# Reading a nanobody interface with CusR

How does a binder grip a greasy patch rimmed with charges? That is the problem at this site on CusR, a DNA-binding transcriptional activator from Pseudomonadota. Hydrophobic side chains from helices and loops lie beside acidic and basic ones, so a partner must shield the former from water without stranding the latter.

The target: MTRGATRITLTSKEFTLLEFFLRHQGEVLPRSLIASQVWDMNFDSDTNAIDVAVKRLRAKIDNDFEPKLIQTVRGVGYMLEVPDGR

The starting nanobody: EVQLVESGGGLVQPGGSLRLSCVGSGRMIFVIRMGWYRQAPGQEPEFLARIGRRGRTTYADSVKGRFTISRDLAKSTVYLQMDYLKPEDTAVYYCNAGEILDIDDAWGQGTQVTVSS

Co-folded model of the target and the binder:
């Protein structure tokens, strides 16, 4: 997924995670759901990998930009919403 | 990886109307906004209208009240309804799209609109 040298490059997992978020824009997605749908894991799996992947995705598409796309819902999971104006 | 194709341009008399269409293809899931610009020969490109991923619209003051942006998500299509056209609306009209992973927007090839008696 490129457009010259200016395109943001994602790993395969980061790409799949972003697609999942976009398909569910505005929905709070529990860590267990993300694990099962993006990592094909059981609900009892270690969800720390999800938090790491979200951190890495944020570093690429979110940390240096406003308004923020990815929101942490404490104790539950994550939500992505693309505000108008971005 | 997103391709945009405009249509609906043509010759119209002052006071007339046209509806432009912009069909998107490719990885549309990553598109976060779509909009319309125009450029007359020897002039800078001019923003006209934009529709965000959530459906909120924004218009340039120069066309507010005469132009309406809308979309059909099932067809990946954005429209520009242009009413009460004037000779100064004569230009090439371009559709564009902002993608979440690209710094630069994707652009169509443009469609000519000519308003003349």
């Amino acid at each position: 997924m490129t457009r010259g040298a200016t395109r943001i490059t994602l790993t395969s997992k980061e790409f799949t995670l972003l697609e999942f978020f976009l398909r569910h824009q505005g929905e709070v997605l529990p860590r267990s759901l993300i694990a099962s749908q993006v990592w094909d894991m059981n609900f009892d799996s270690d969800t720390n990998a999800i938090d790491v992947a979200v951190k890495r995705l944020r570093a690429k598409i979110d940390n240096d930009f406003e308004p923020k796309l990815i929101q942490t819902v404490r104790g539950v999971g994550y939500m992505l919403e693309v505000p108008d104006g971005r | 990886e997103v391709q945009l194709v405009e249509s609906g341009g043509g010759l119209v008399q002052p006071g007339g109307s046209l509806r432009l269409s912009c069909v998107g293809s490719g990885r549309m899931i990553f598109v976060i906004r779509m909009g319309w610009y125009r450029q007359a020969p020897g002039q800078e490109p001019e923003f006209l209208a934009r529709i965000g991923r959530r459906g909120r619209t924004t218009y340039a003051d120069s066309v507010k009240g005469r132009f309406t942006i809308s979309r059909d998500l099932a067809k990946s299509t954005v429209y520009l309804q242009m009413d009460y056209l004037k000779p100064e609306d004569t230009a090439v009209y371009y559709c564009n799209a902002g993608e979440i992973l690209d710094i630069d927007d994707a652009w169509g090839q443009g469609t000519q609109v000519t308003v003349s008696s």

Residues are numbered sequentially along each chain, not by an antibody scheme. All structures and binding outcomes here are computational estimates, and none has been measured.

Initially, the nanobody's CDR1 loop lies against CusR's helical Phe15, Leu18, Glu19 and Leu22. CDR2 offers arginines to the target's Glu81 and Asp84, while CDR3 runs along target residues 6 to 10. Each round makes substitutions in the incumbent, the best nanobody so far, and is judged against it.

## Round 1: F30N, I100Y

What happens with a small amide in CDR1 and a phenol in CDR3?

Prediction: A loss of binding, with no reliable pose. Phe30 normally covers CusR's Phe15, Leu18, Glu19 and Leu22, and Ile100 meets its Leu18, Ile61 and Leu69. Asparagine may be too polar for this surface, or tyrosine too bulky. The incumbent stays.

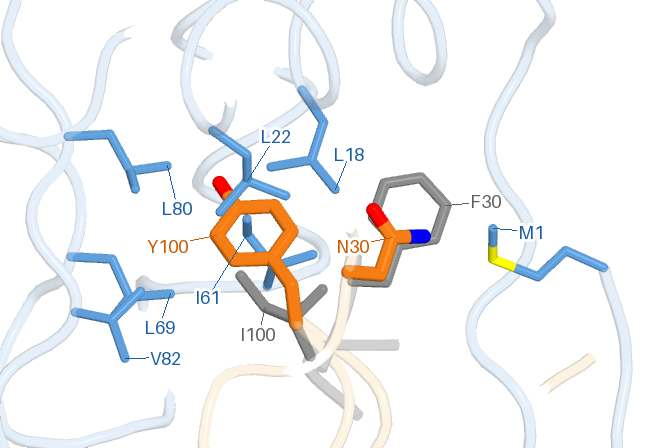
F30N and I100Y overlaid on the earlier pose near target Leu18, Leu22 and Ile61, with old side chains gray, new ones orange and target residues blue. Only one of the repeated predictions is pictured each time, with dashes for its possible hydrogen bonds; the description keeps to bonds found in a majority of the models.

## Round 2: G52R, I103Y

How does CusR receive larger side chains in CDR2 and CDR3?

Prediction: Binding strengthens, and both substitutions carry forward. Gly52 only grazes the target's Asp84, whereas Arg52 rests against it and hydrogen-bonds to the backbone of target Asp84 and Arg86. Tyr103 keeps isoleucine's contact with CusR's Thr6, adds a backbone-to-backbone hydrogen bond there and reaches its Phe65. Long hydrogen-bond donors suit exposed backbone, and rings suit rings, so either change could contribute.

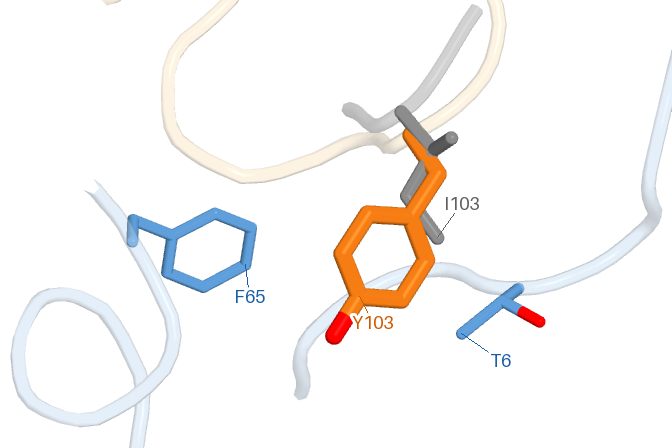
I103Y beside target Thr6 and Phe65.

## Round 3: I32M, R54K, G98R, E99H

What comes of changing all three loops at once?

Prediction: A gain, making this the incumbent. Met32 lies against CusR's Val82 and Arg86, as isoleucine does. Lys54 gives up arginine's salt bridge to target Glu81, and His99 gives up glutamate's to target Arg7. Position 98 has no lasting contact before or after. The contacts do not explain the gain, but those two bridges appear dispensable.

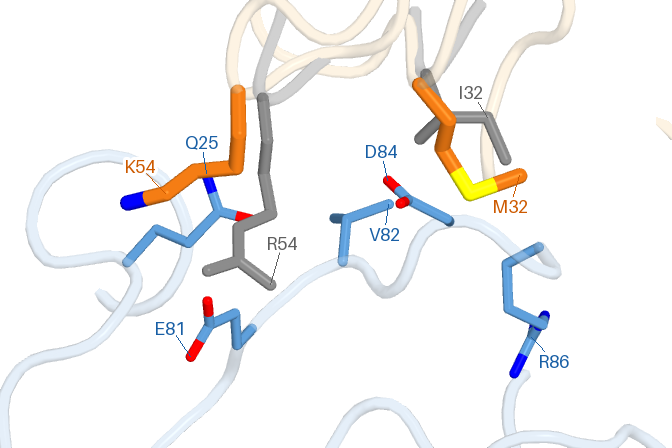
R54K and I32M near target Gln25, Glu81, Val82 and Arg86.

## Round 4: I29L, M32Q

Do an isomer and a polar side chain of similar length matter in CDR1?

Prediction: They weaken binding greatly, and the pose becomes uncertain. The incumbent keeps Ile29 against CusR's Leu22 and Arg23, and Met32 against its Val82 and Arg86. An amide may be a poor partner for valine, though the altered branching at 29 could also count.

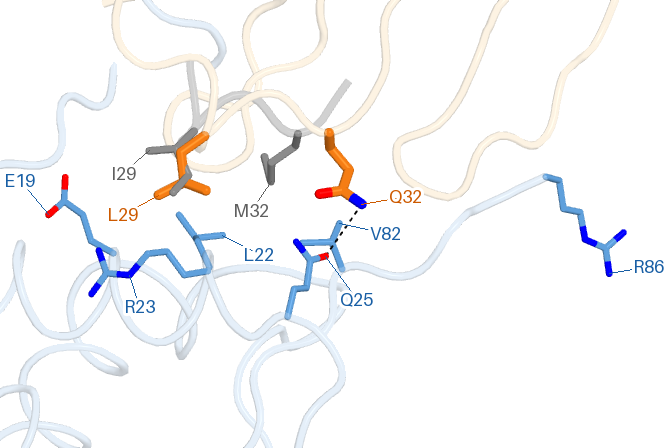
I29L and M32Q near target Leu22, Arg23, Val82 and Arg86.

## Round 5: I29M, D104W

What about a flexible chain in CDR1 and an indole in CDR3?

Prediction: A loss, so neither is kept. Met29 retains CusR's Leu22 but trades its Arg23 for Glu19. Where Asp104 only brushes the target, Trp104 lies on target Ala5 and Thr6 and hydrogen-bonds to the latter. The nanobody's Ile100 also reaches target Leu22. Added contact evidently need not mean a better fit.

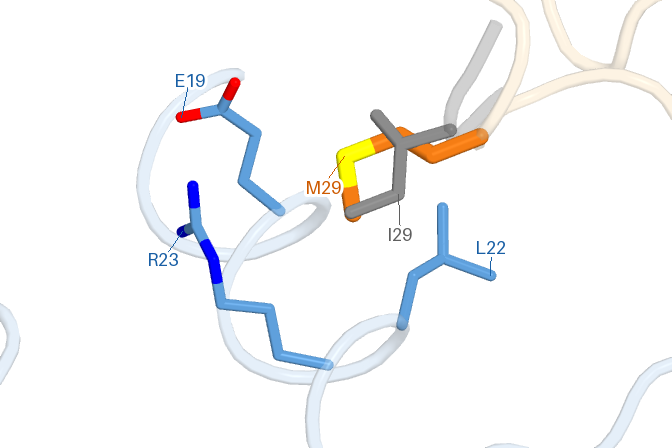
I29M beside target Glu19, Leu22 and Arg23.

## Round 6: R33Y, K54R, I100F, D102H

Can three rings come in while arginine returns to position 54?

Prediction: Binding weakens sharply, leaving no dependable arrangement. The incumbent holds on to Arg33's hydrogen bond to the backbone of CusR's Arg86, Ile100's fit against its Leu18 and Leu69, and Asp102's salt bridge to its Arg7. Disturbing any could be costly. Arg54, already accommodated earlier, is the least likely cause.

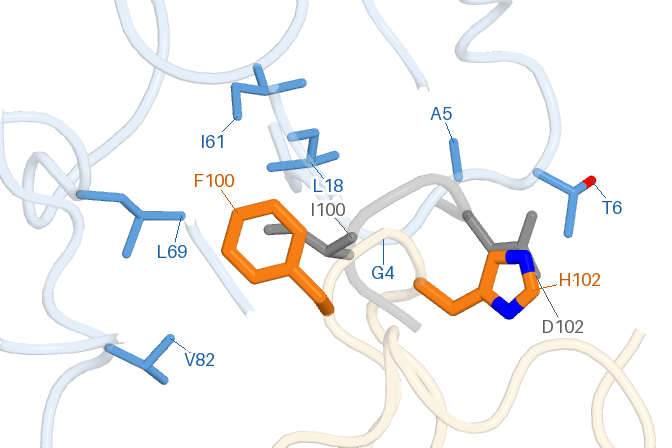
I100F and D102H near target Thr6, Leu18, Ile61 and Leu69.

## Round 7: R56Y, Y103F

What if CDR2 gains a tyrosine while CDR3 loses a hydroxyl?

Prediction: The pair weakens binding and is dropped. Neutral Tyr56 loses arginine's salt bridge to CusR's Asp84 and finds no stable replacement. Phe103 still touches target Thr6, Ile8 and Phe65 and adds Ala5, but the backbone hydrogen bond to Thr6 disappears. That bond does not use the hydroxyl, which suggests a shift of the loop.

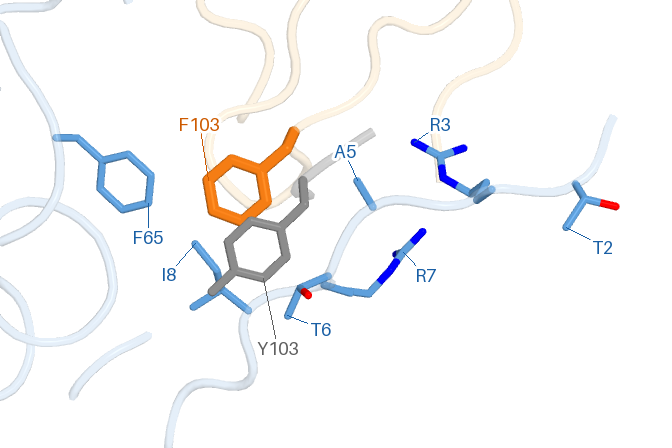
Y103F among target Ala5, Thr6, Ile8 and Phe65.

## Round 8: F30Q, R52K

How does the nanobody fare with an amide at 30 and a different cation at 52?

Prediction: A large loss, without a trustworthy pose. Glutamine probably covers the hydrophobic helix poorly compared with Phe30. Lysine keeps the charge but lacks the flat guanidinium with which Arg52 can bond to the backbone of both Asp84 and Arg86 on CusR. Both are discarded.

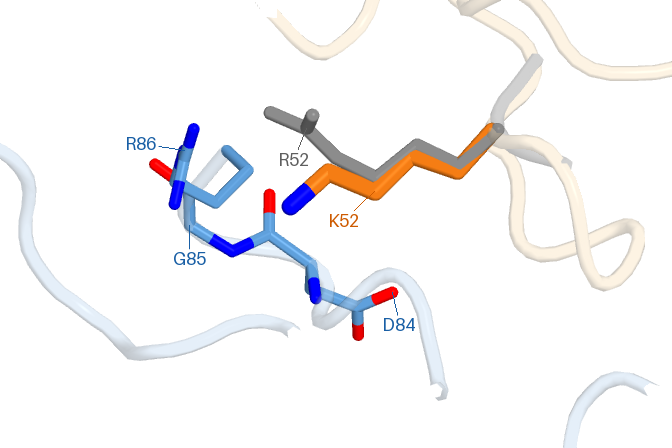
R52K overlaid on the earlier pose beside target Asp84, Gly85 and Arg86.

## Round 9: Y103W, D104N

What do a larger ring and a neutralized neighbor do in CDR3?

Prediction: They weaken binding, so the incumbent stands. Trp103 reproduces tyrosine's backbone bond to CusR's Thr6 and its contacts with target Thr6, Ile8 and Phe65. Asn104, like aspartate, hardly meets the target. Such similar contacts leave the loss unexplained.

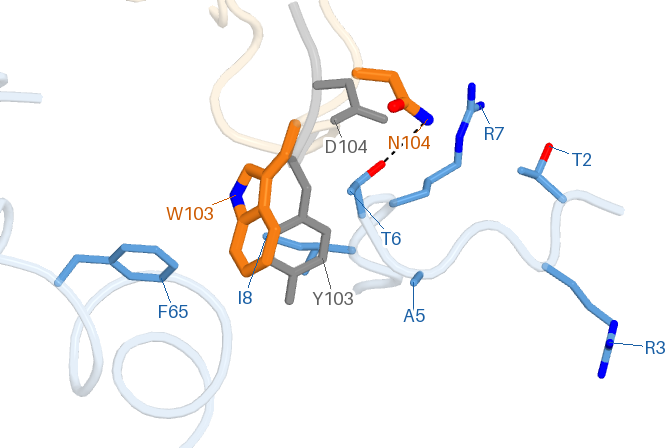
Y103W and D104N near target Thr6, Ile8 and Phe65.

## Round 10: F30I, Y103W

Can an aliphatic side chain replace the ring at 30, with tryptophan at 103?

Prediction: A steep loss; no binding mode is settled, and the variant is dropped. Since Trp103 holds its place in round 9, suspicion falls on Ile30. It is hydrophobic, but perhaps too compact to span CusR's helix from Phe15 to Leu22 as phenylalanine does.

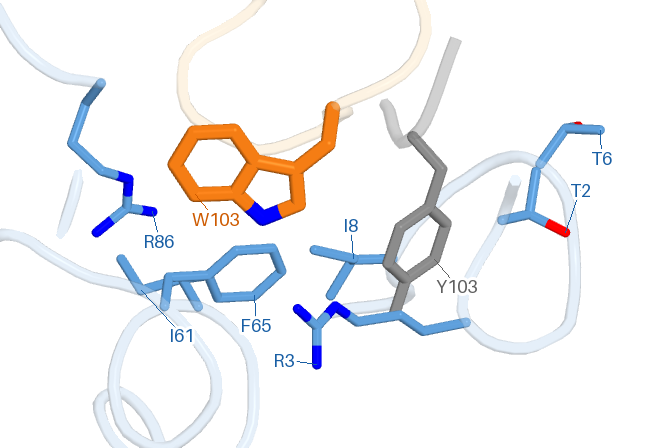
Y103W overlaid on the earlier pose near target Thr6, Ile8 and Phe65.

## Round 11: R33W, K54F, L101F, D102Q

What follows when three charges go and three aromatics arrive?

Prediction: Much weaker binding, with the placement unresolved. In the incumbent, which stays, Leu101 pairs its backbone with CusR's Ile8 and nestles among target Ile8, Leu10 and Leu18, where a ring might crowd. Gln102 cannot form a salt bridge with target Arg7, and Arg33's backbone partner also loses its usual donor. Lys54 has little contact to lose.

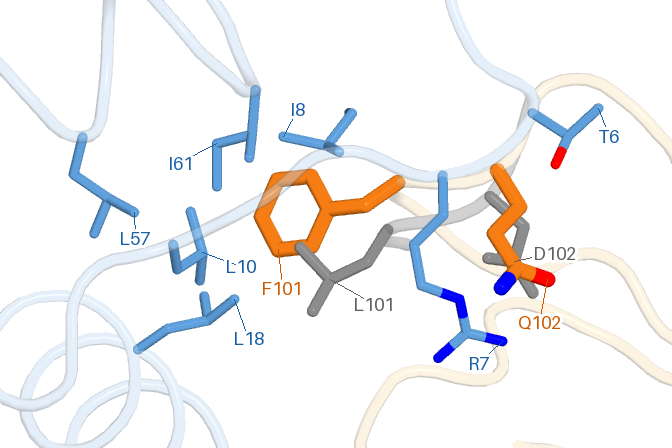
L101F and D102Q overlaid on the earlier pose near target Arg7, Ile8, Leu10 and Leu18.

## Round 12: F30Y, R33Q, K54H, D104T

How do four polar replacements, one merely an added hydroxyl, turn out?

Prediction: The loss is large, no convincing complex emerges, and none is retained. Tyr30 might push its hydroxyl into CusR's hydrophobic patch, while Gln33 may fall short of the target Arg86 backbone. Positions 54 and 104 only skim the target in the incumbent, making them weaker suspects.

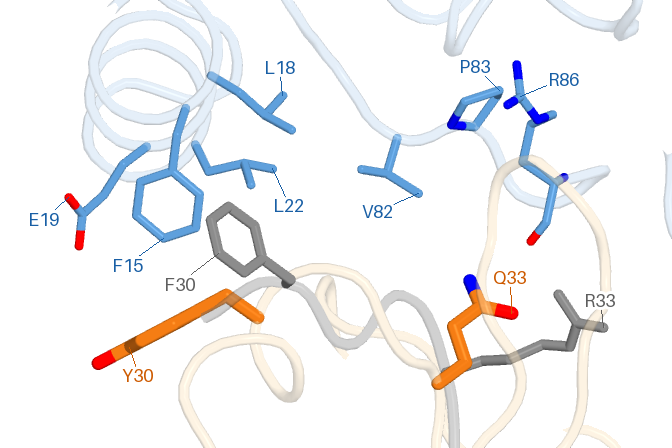
F30Y and R33Q overlaid on the earlier pose near target Phe15, Leu18, Leu22 and Arg86.

## Round 13: R33E, Y103W

What does reversing a CDR1 charge do alongside tryptophan at 103?

Prediction: Binding weakens markedly and the pose is in doubt, so the incumbent remains. Given round 9, Glu33 is the likelier cause. A carboxylate cannot donate arginine's hydrogen bond to the backbone of CusR's Arg86, and the target's acidic Asp84 is in the same loop.

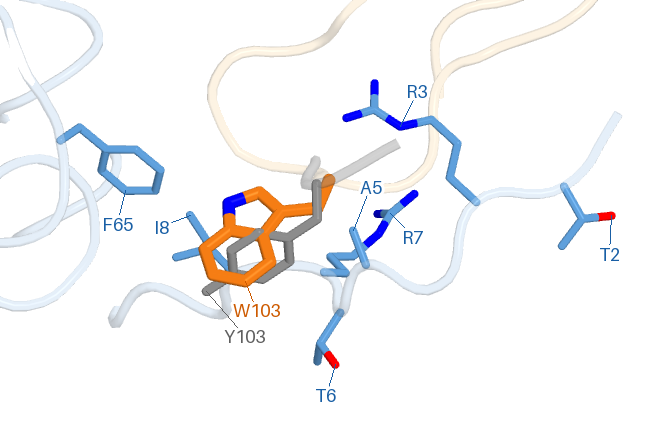
Y103W near target Thr6, Arg7, Ile8 and Phe65.

## Round 14: R52Y, I100E

Is there a place for a phenol in CDR2 and an acid in CDR3?

Prediction: A heavy loss, with no credible docking, and both are set aside. Glu100 would put a charge where isoleucine meets CusR's Leu18 and Leu69, probably at a high cost in lost hydration. Tyr52 is also unlikely to reproduce arginine's bonds to the target backbone.

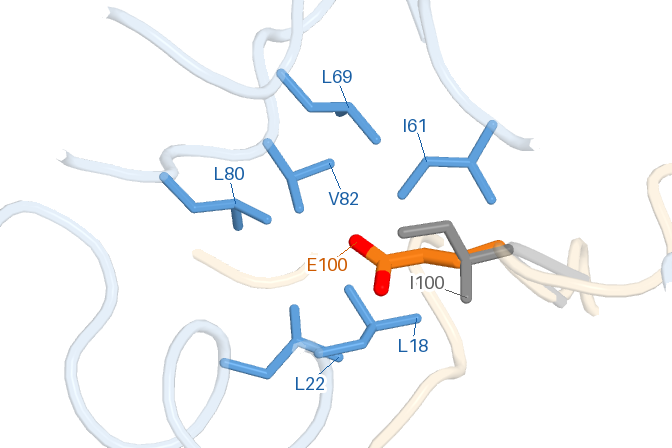
I100E overlaid on the earlier pose near target Leu18, Ile61 and Leu69.

## Round 15: M28F, G55N

What happens with a ring in CDR1 and an amide replacing glycine in CDR2?

Prediction: Binding strengthens greatly, and this variant becomes the incumbent. Neither position contacts CusR steadily, before or after. Elsewhere, the nanobody's Arg53 gains a hydrogen bond to target Gln25, and its Arg27 leaves target Phe15. The loops may be shaped more favorably, but the contacts alone cannot account for so large a gain.

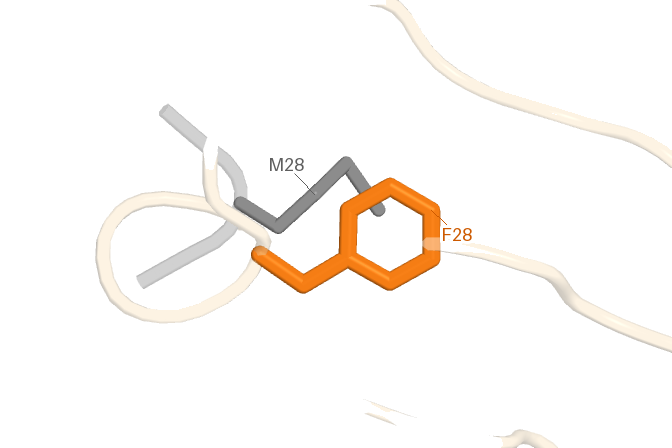
M28F, with no target residue close enough to be drawn.

## Round 16: L101D, Y103E

How does CDR3 do with two more acids?

Prediction: A major loss, and the pose cannot be trusted. Leu101 now sits among CusR's Ile8, Leu10, Phe15 and Leu18, and Tyr103 against its Thr6, Arg7, Ile8 and Phe65. Even with that arginine nearby, carboxylates seem ill suited to such greasy surroundings. The incumbent is unchanged.

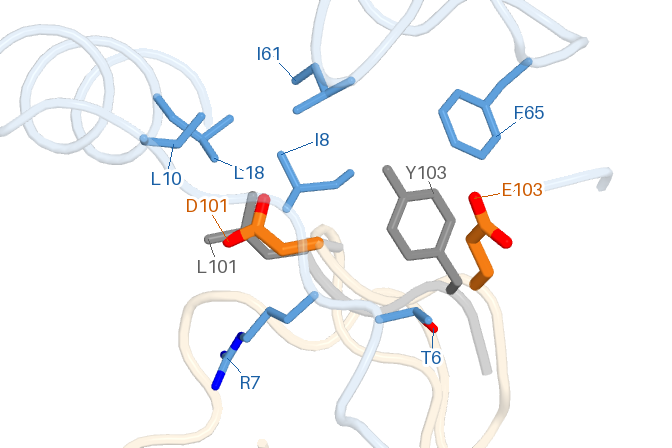
L101D and Y103E overlaid on the earlier pose near target Ile8, Leu10, Leu18 and Phe65.

## Round 17: R52E, D102G

What if one charge is reversed and another removed?

Prediction: Binding weakens substantially, and both are rejected. Arg52's backbone bonds and its present salt bridge to CusR's Asp84 give way to Glu52, which bonds to the target Gly85 backbone but sets acid beside acid. Gly102 forfeits the bridge to target Arg7, and the nanobody's Arg53 loses its hydrogen bonds to target Leu22 and Gln25. A new bridge from Lys54 to target Glu81 apparently cannot compensate.

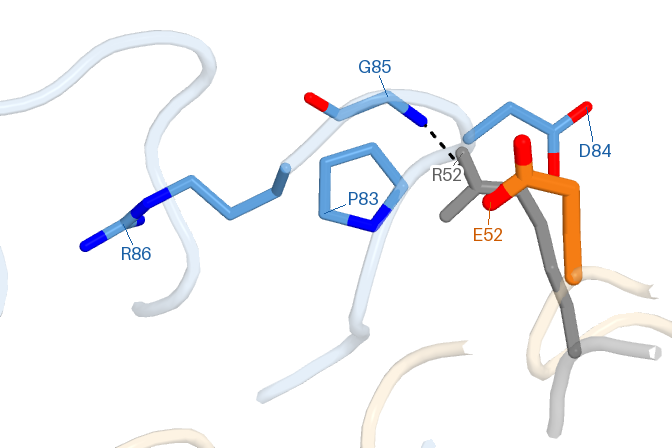
R52E beside target Asp84, Gly85 and Arg86.

## Round 18: I29Y, Y103V

Can CDR1 take on a ring while CDR3 gives one up?

Prediction: A pronounced loss, with no well-defined complex, so the incumbent holds. Tyr29 may be too large for isoleucine's place by CusR's Leu22 and Arg23. Valine at 103 probably cannot reach target Phe65, although Ile103 supports a pose without that contact in the starting design.

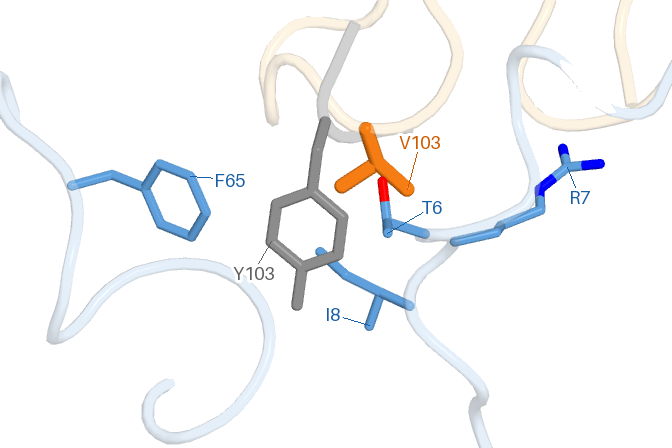
Y103V overlaid on the earlier pose near target Thr6, Ile8 and Phe65.

## Round 19: F30I, I100V

What results from trimming two side chains while keeping them hydrophobic?

Prediction: Binding weakens severely, the pose is indeterminate, and neither is adopted. Phe30 and Ile100 both touch CusR's Leu18, so shrinking them may leave a shared gap. As in round 10, Ile30 is suspect but is not tested alone.

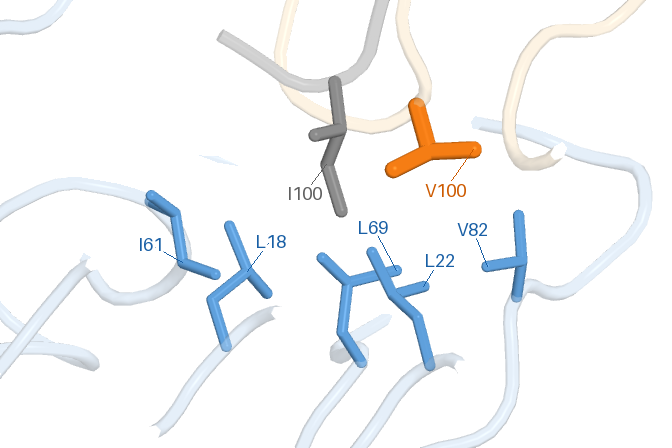
I100V overlaid on the earlier pose near target Leu18, Ile61 and Leu69.

## What does CusR ask of a binder?

The best design overall comes from round 15: EVQLVESGGGLVQPGGSLRLSCVGSGRFIFVMRMGWYRQAPGQEPEFLARIRRKNRTTYADSVKGRFTISRDLAKSTVYLQMDYLKPEDTAVYYCNARHILDYDDAWGQGTQVTVSS

It carries M28F, I32M, G52R, R54K, G55N, G98R, E99H and I103Y. Its modelled interface is confident, and it is predicted to bind far more strongly than the start.

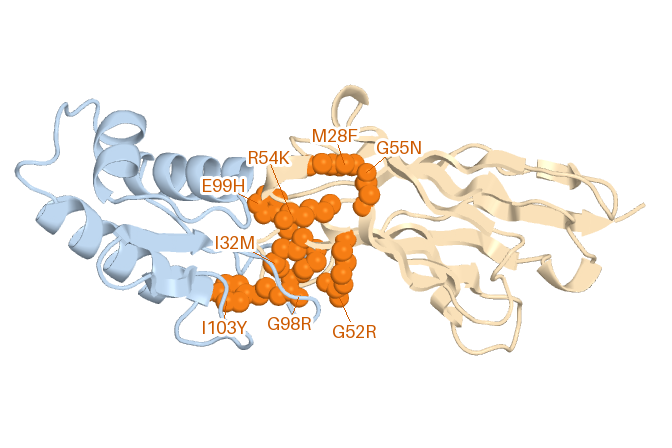
The final complex, with CusR pale blue, the nanobody pale orange and side chains differing from the start as orange spheres.

Because substitutions always come in groups, preferences at single positions are inferences. The predictions favor a closely fitted hydrophobic center: Ile29 and Phe30 on CusR's helix, Ile100 and Leu101 around its Leu18, and Met32 by its Val82. Tyr103 extends this to target Phe65, while the backbones of Leu101 and Tyr103 pair with target Ile8 and Thr6.

At the rim, they favor Arg33, Arg52 and Arg56 facing CusR's loop at Asp84 to Arg86, Arg53 by its Gln25, and Asp102 opposite its Arg7. Phe28 and Asn55 are worth keeping together despite their lack of steady contact.

The predictions argue against polar or resized side chains in the center, acids at 33 or 52, and bulk added simply to touch more of the target. Every variant that replaces Phe30, Arg33 or Ile100 loses its reliable pose, so those are the positions to be most wary of changing.